How does a small helical protein grip a surface made mostly of loops, where exposed backbone and charged side chains lie among a few hydrophobic ones? Polar groups give up water when buried, and they need suitable partners in return. That was the problem posed by this site on methionyl-tRNA formyltransferase from Dermabacter.

The target sequence was: MRILFAGTPDVAATCLSALADSSHEVVGVLTQPDARGKRGKSLVPSPVAVLAQELGIPSFKPADARSAETREWIRESGAEVAAVVAYGQILERPVLESLPGGFFNLHFSLLPALRGAAPVQRAIEQGLQETGLSVFKLDEGLDTGALARQEPHSIAPLATAGELLEDMAEHGARVLVEVMDELGRGTLTLTPQEEEGASYARKLRADEARIYPARPAREVAAHIRAFAPNPGAFTSVRGSRLKVLGVGNTEAPEGMSLAPGEFGVTKKHVFLGTATEPLELTLVGPAGKKHMAAADWARGVRLETGERMEEESAS

The starting design, a 68-residue minibinder, was: MTEKELSERYLANILMMHFGDDWKKLIKGIKEDPDEFKEKNDEAFKEIMGEDYKLYEELKNKFVELNK

This is the structural model for those sequences.
Amino acid sequence: MRILFAGTPDVAATCLSALADSSHEVVGVLTQPDARGKRGKSLVPSPVAVLAQELGIPSFKPADARSAETREWIRESGAEVAAVVAYGQILERPVLESLPGGFFNLHFSLLPALRGAAPVQRAIEQGLQETGLSVFKLDEGLDTGALARQEPHSIAPLATAGELLEDMAEHGARVLVEVMDELGRGTLTLTPQEEEGASYARKLRADEARIYPARPAREVAAHIRAFAPNPGAFTSVRGSRLKVLGVGNTEAPEGMSLAPGEFGVTKKHVFLGTATEPLELTLVGPAGKKHMAAADWARGVRLETGERMEEESAS
Amino acid sequence: MTEKELSERYLANILMMHFGDDWKKLIKGIKEDPDEFKEKNDEAFKEIMGEDYKLYEELKNKFVELNK
């Protein structure tokens, strides 16, 4: 089939690569405009835009996808159908009707559960052991369209949201190609979504990312994992912000007793006191520094067992 | 779908994205007294929605206009 691809981040580029490597032809790419980097001087193209250029696929980067220009560009592309992965702009009814085959979205939950912006992160935060992916035909609602395919996906006990999202993108890329194969053969079946069991995975906010250690270790771990790597769960140590980006399953030494928010240090490991057992920290991001092993950070700053993270005062 | 129904759907979508399951309560508040809702919530909504606030305001204003 002739496919229009819409997507922006690295996980979308994984799906674009799989479609371009298939029997289908990707005739155009819709992606977000170039954005400023952290320094604010140069514009950086999206991962999808970079891949489209490498593959010689025409791309379009509207500031607002609702525009008539966007609809005209889509119609002139010669596409029969669109595949959408993490595009990041609203596709309203006039755009959705601009292709005869419609627009099929890959979503990283078992719909109707976890509709919205952050399904992978909220699945981890809730402590789920299994999530999944859904391919569905876009309609006017937020992730409400008829289902083409659903497949479960296990959540590894220590996986971060970033790691899980990468794995699910590889899985979803294969499923997306299969759905496009079925659509091209005329064998694809769509099933309306039931509203029973609908829930919403709202965007992560930076103010949610703070670590609150006076909770069970499994809940502190789920929070850290859900926010890793972006925006990164955080605390403050000696007046400096510290991101915590990974957790482990090493048991603390016998006799190490930590109050919630106290650090424990050995030669090889760093632990955080919780409301229950100590939690191993594996990867941290000190302010203004590259991400590093927690043990290397602790050694470099001479962190001592019993030292506490700074608490935010109730006021 | 009518224009009125679409306006409610699009407003609901952006509220679902930022506020999750609270979206129905928020639409109800906007419908009941849009000026009071704006006065009470606008600063928090700008902070929460960031770049999406401009789109939210556009969708909200259209919803309010069509529901007079």

Every structure here was computed, and every binding outcome was judged from those models rather than measured.

In the starting model, the binder's first helix lay against the target loop formed by Glu140, Gly141 and Leu142. Its other helices reached the target's Tyr200, Lys203, Arg205, Ile90 and Arg66. Each step made substitutions in the working design, the best binder up to that point.

## Step 1

The opening step changed methionine 1 to tyrosine, asparagine 13 to tryptophan, methionine 16 to phenylalanine and tryptophan 23 to leucine. This variant was predicted to bind far more weakly. Binder Asn13 had hydrogen-bonded to the backbone of target Glu140 and Leu142, while the other replaced residues had rested against target Glu140, Leu142 or Tyr200. The variant could not be placed reliably on the target, and no single substitution could be blamed.

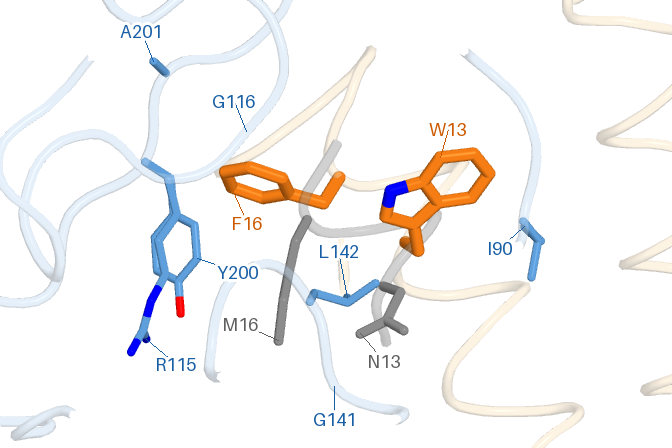
Asparagine 13 to tryptophan and methionine 16 to phenylalanine near target Gly141, Leu142 and Tyr200, with old side chains gray, new ones orange and target residues blue. Each close-up shows one of several predicted models, with close polar atoms joined by dashes; a bond that most other predictions lack is treated as absent in the text.

## Step 2

Asparagine 13 to lysine, tried alone, was predicted to bind far worse and left the binder's position uncertain. An asparagine amide can both donate and accept hydrogen bonds at short reach. Lysine is longer, charged and only a donor, so it probably could not satisfy the same target backbone.

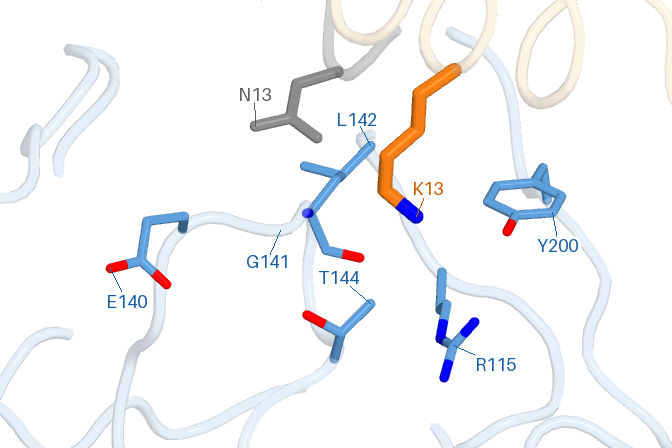
Asparagine 13 to lysine, laid onto the earlier design's pose beside target Glu140, Gly141 and Leu142.

## Step 3

Changing glycine 20 to leucine made predicted binding much weaker. This binder loop residue had only grazed target Tyr200 and Arg202, and the variant gave no dependable complex, so contacts explained little. Perhaps the turn needed glycine's backbone freedom or lacked room for a side chain.

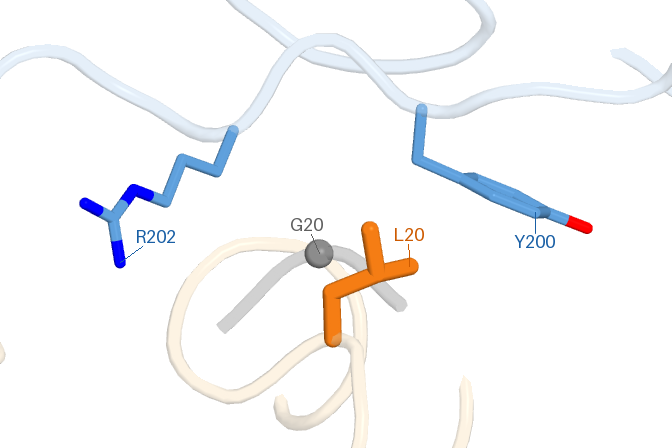
Glycine 20 to leucine near target Tyr200 and Arg202.

## Step 4

Next came arginine 9 to lysine, asparagine 13 to leucine, isoleucine 48 to leucine and glutamate 58 to arginine. The result was predicted to bind far worse, with no trustworthy binding geometry. Leucine resembles asparagine in size, but its side chain cannot hydrogen-bond. Binder Glu58 had also formed a salt bridge with target Arg66, which an arginine would tend to repel. Either might have contributed.

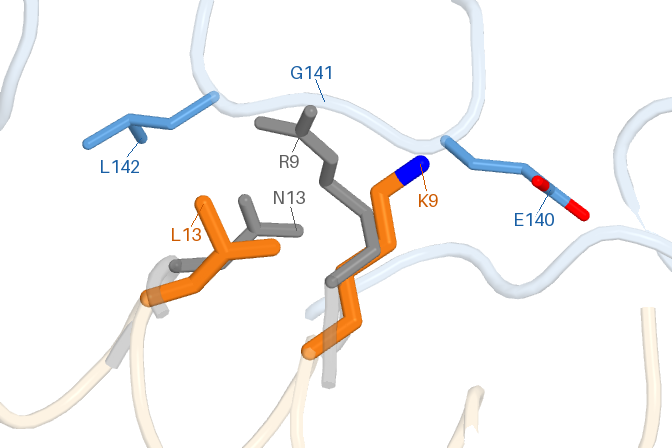
Asparagine 13 to leucine and arginine 9 to lysine beside target Glu140, Gly141 and Leu142.

## Step 5

With asparagine 13 to serine, phenylalanine 19 to glutamine, glutamate 58 to aspartate and leucine 59 to methionine, the design was predicted to bind much more weakly. Its placement was unresolved. Binder Phe19 and Leu59 had made only marginal contact, whereas the shorter Ser13 and Asp58 might have fallen short of the target's loop backbone and Arg66, respectively. The starting sequence remained the working design.

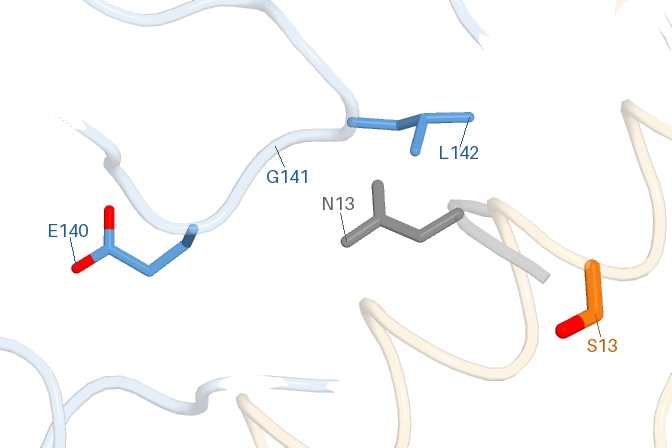
Asparagine 13 to serine, overlaid on the earlier design's pose with target Glu140, Gly141 and Leu142.

## Step 6

The single substitution of arginine 9 to glutamine was predicted to bind far more tightly, and it entered the working design. Both side chains lay against target Glu140 and Gly141 from the first helix, so the contacts did not explain the gain. A shorter, neutral amide may have suited this loop better, despite the nearby negative charge.

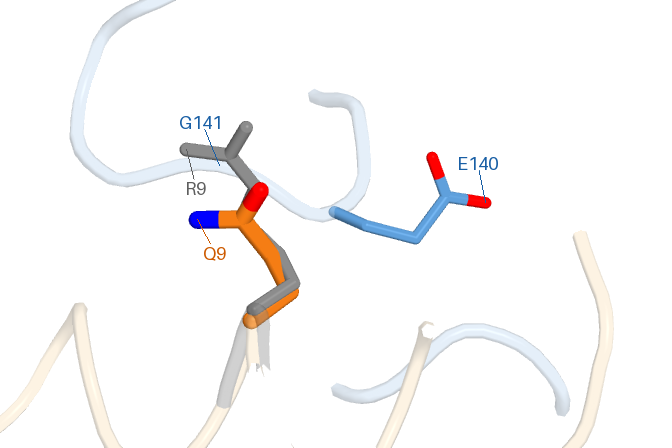
Arginine 9 to glutamine beside target Glu140 and Gly141.

## Step 7

Glutamine 9 to lysine was paired with leucine 55 to lysine, and predicted binding became far worse. Binder position 9 kept its neighbours. Position 55, in the fourth helix, traded hydrophobic contact with target Ile90 for contact with the like-charged Arg66, and binder Met1 lost touch with target Glu140. Either lysine could have been costly.

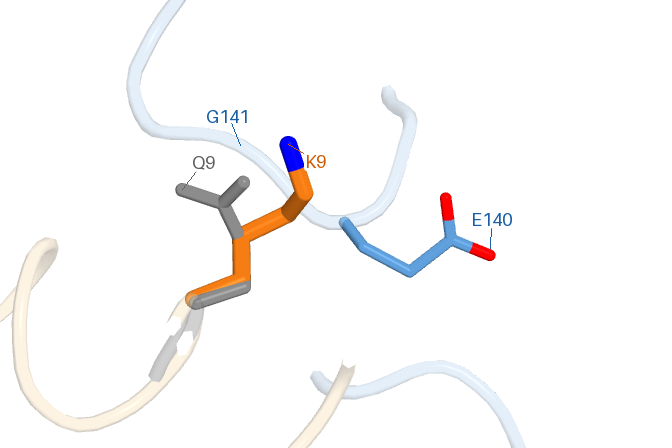
Glutamine 9 to lysine next to target Glu140 and Gly141.

## Step 8

A variant combining tyrosine 10 to methionine and glutamate 58 to aspartate was predicted to bind much more weakly, and it had no reliable pose. Binder Tyr10 had nestled against target Glu92 and Glu140 and hydrogen-bonded to the backbone of Arg93. Methionine lacks both ring and hydroxyl, although shortening the acid that faced target Arg66 may also have mattered.

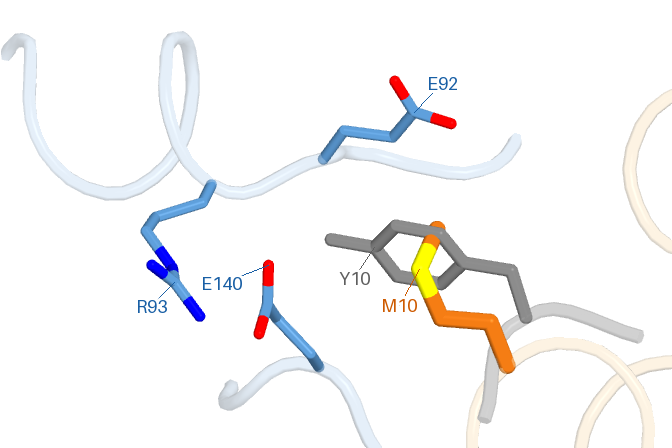
Tyrosine 10 to methionine among target Glu92, Arg93 and Glu140.

## Step 9

In the fourth helix, aspartate 52 to glutamate and leucine 59 to lysine gave a design predicted to bind far better. Both were carried forward. Binder Asp52, salt-bridged to target Lys203 at the start, had only brushed it since step 6, and Glu52 restored the bridge. Binder Lys59 replaced glancing contacts with a salt bridge to target Glu92, despite lying near the positive Arg66. Binder Leu6 also gained contact with target Arg93. The charge pairs plausibly helped, but their contributions were not separated.

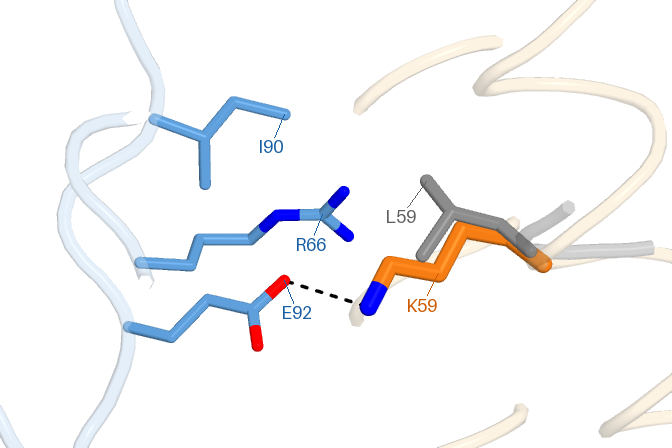
Leucine 59 to lysine near target Arg66, Ile90 and Glu92.

## Step 10

Phenylalanine 19 to leucine, together with glutamate 52 to leucine, was predicted to bind far more weakly. No credible complex emerged. A leucine at binder position 52 could not pair with the charge of target Lys203. Binder Phe19 had scarcely met target Arg202, though it might have supported the binder's own fold.

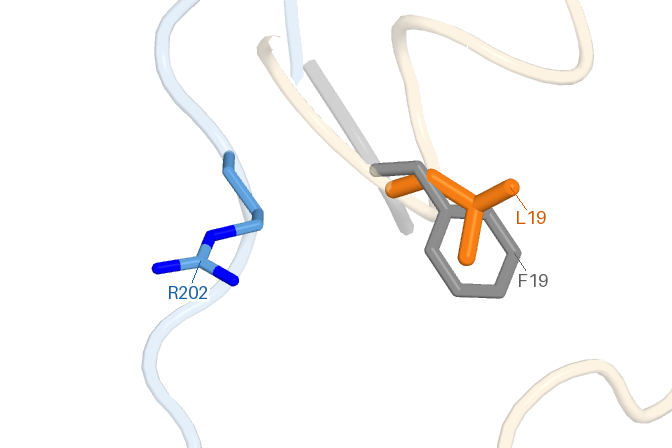
Phenylalanine 19 to leucine near target Arg202.

## Step 11

After isoleucine 48 to aspartate, the design was predicted to bind about as well as before, and the substitution was not kept. This third-helix position stayed against target Arg205 and added a salt bridge to it. Meanwhile, binder Met17 shifted its packing from target Gly116 and Ala117 to Lys203. The new attraction may have merely repaid the cost of taking water from the charges.

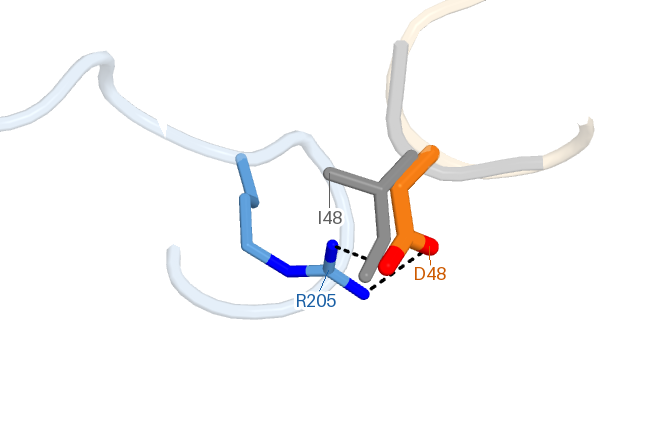
Isoleucine 48 to aspartate beside target Arg205.

## Step 12

Aspartate 21 to methionine and glutamate 52 to aspartate produced a variant predicted to bind worse. In the binder's loop, Asp21 had hydrogen-bonded to the backbone of target Tyr200, whereas methionine simply leaned on that residue. Binder Asp52 kept the salt bridge, making the missing hydrogen bond a plausible cause. However, binder Met17 and His18 also lost contact with target Gly116 and Lys203, respectively.

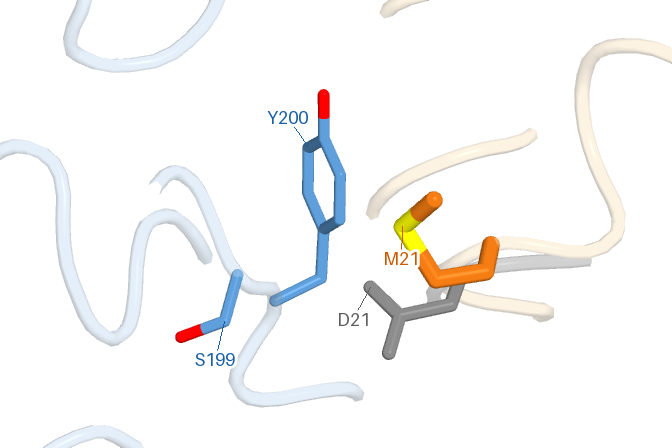
Aspartate 21 to methionine near target Ser199 and Tyr200.

## Step 13

This step combined methionine 1 to leucine, glutamine 9 to arginine, aspartate 21 to glutamate and glutamate 52 to aspartate. It was predicted to bind more weakly. Binder Glu21 preserved the hydrogen bond to target Tyr200, but Leu1 hardly reached target Glu140, and Asp52 lost the bridge to target Lys203. Given step 6, the returning arginine was also a reasonable suspect, although its contacts were unchanged.

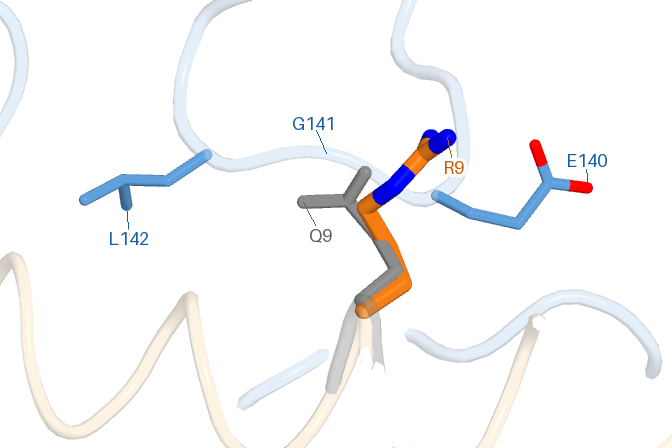
Glutamine 9 to arginine beside target Glu140, Gly141 and Leu142.

## Step 14

Methionine 16 to isoleucine, tryptophan 23 to tyrosine, isoleucine 48 to aspartate and lysine 60 to phenylalanine left predicted binding essentially unchanged, so the working design stood. Binder Ile16 still met target Leu142 and Tyr200, and binder Tyr23 still met Tyr200. The binder's Asp48 paired with target Arg205, its Asp21 lost the backbone hydrogen bond, and position 60 had no lasting target contact. Gains and losses may have cancelled.

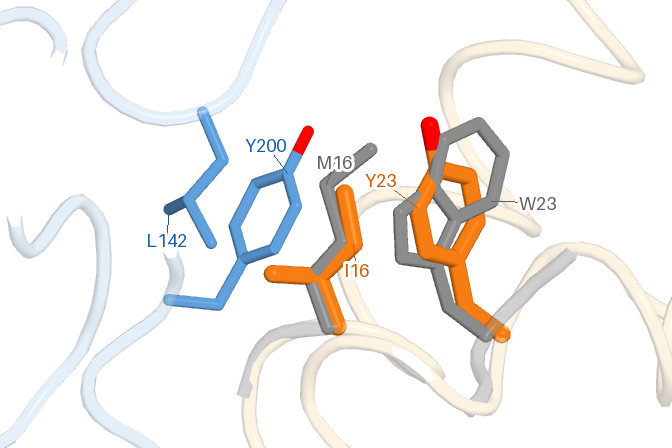
Methionine 16 to isoleucine and tryptophan 23 to tyrosine with target Leu142 and Tyr200.

## Step 15

With aspartate 21 to glutamate, alanine 44 to glutamate, glutamate 52 to aspartate and lysine 60 to phenylalanine, the design was predicted to bind more tightly, and all four were kept. Binder Glu21 retained the backbone hydrogen bond to target Tyr200 and added packing there, while binder Trp23 gained a hydrogen bond to the same residue. Binder Asp52 held the bridge to target Lys203, onto which binder Met17 again shifted. Positions 44 and 60 made no persistent target contact. A closer fit around Tyr200 may have helped, but no substitution was isolated, and Glu21 and Asp52 had both appeared in the weaker variant of step 13.

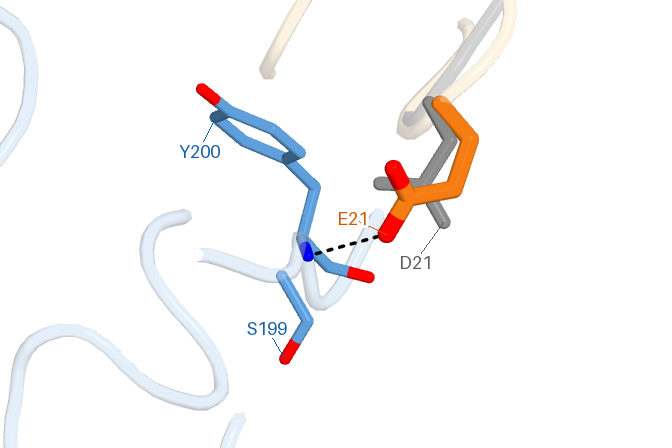
Aspartate 21 to glutamate near target Ser199 and Tyr200.

## What the predictions favored

Step 15 gave the best design overall, predicted to bind far more tightly than the start, with a confidently modelled interface. It carried Gln9, Glu21, Glu44, Lys59 and Phe60, with position 52 back at aspartate.

Its sequence was: MTEKELSEQYLANILMMHFGEDWKKLIKGIKEDPDEFKEKNDEEFKEIMGEDYKLYEEKFNKFVELNK

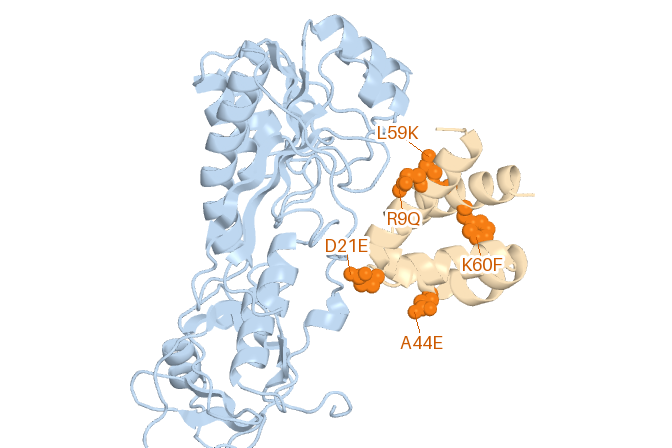
The final complex, with the target pale blue, the binder pale orange and side chains that differ from the start as orange spheres.

Against the target's Glu140 to Leu142 loop, the predictions favored neutral amides on the binder: Asn13 to hydrogen-bond with the backbone, and Gln9 alongside. Around target Tyr200, they favored hydrophobic packing from binder position 16, an aromatic ring at 23 and a hydrogen-bonding acid at 21. Binder Tyr10 and Met17 supplied further hydrogen bonds to the target backbone. The best models also matched charges, with acids at binder positions 52 and 58 facing target Lys203 and Arg66, and a lysine at 59 facing target Glu92. An extra salt bridge from position 48 brought no clear benefit.

The clearest things to avoid were arginine at binder position 9, lysine at 13 and leucine in place of Gly20. On the less direct evidence of combined substitutions, the predictions also favored keeping Tyr10 and Leu55, avoiding hydrophobic residues at 21 and 52, and leaving Asn13 alone altogether.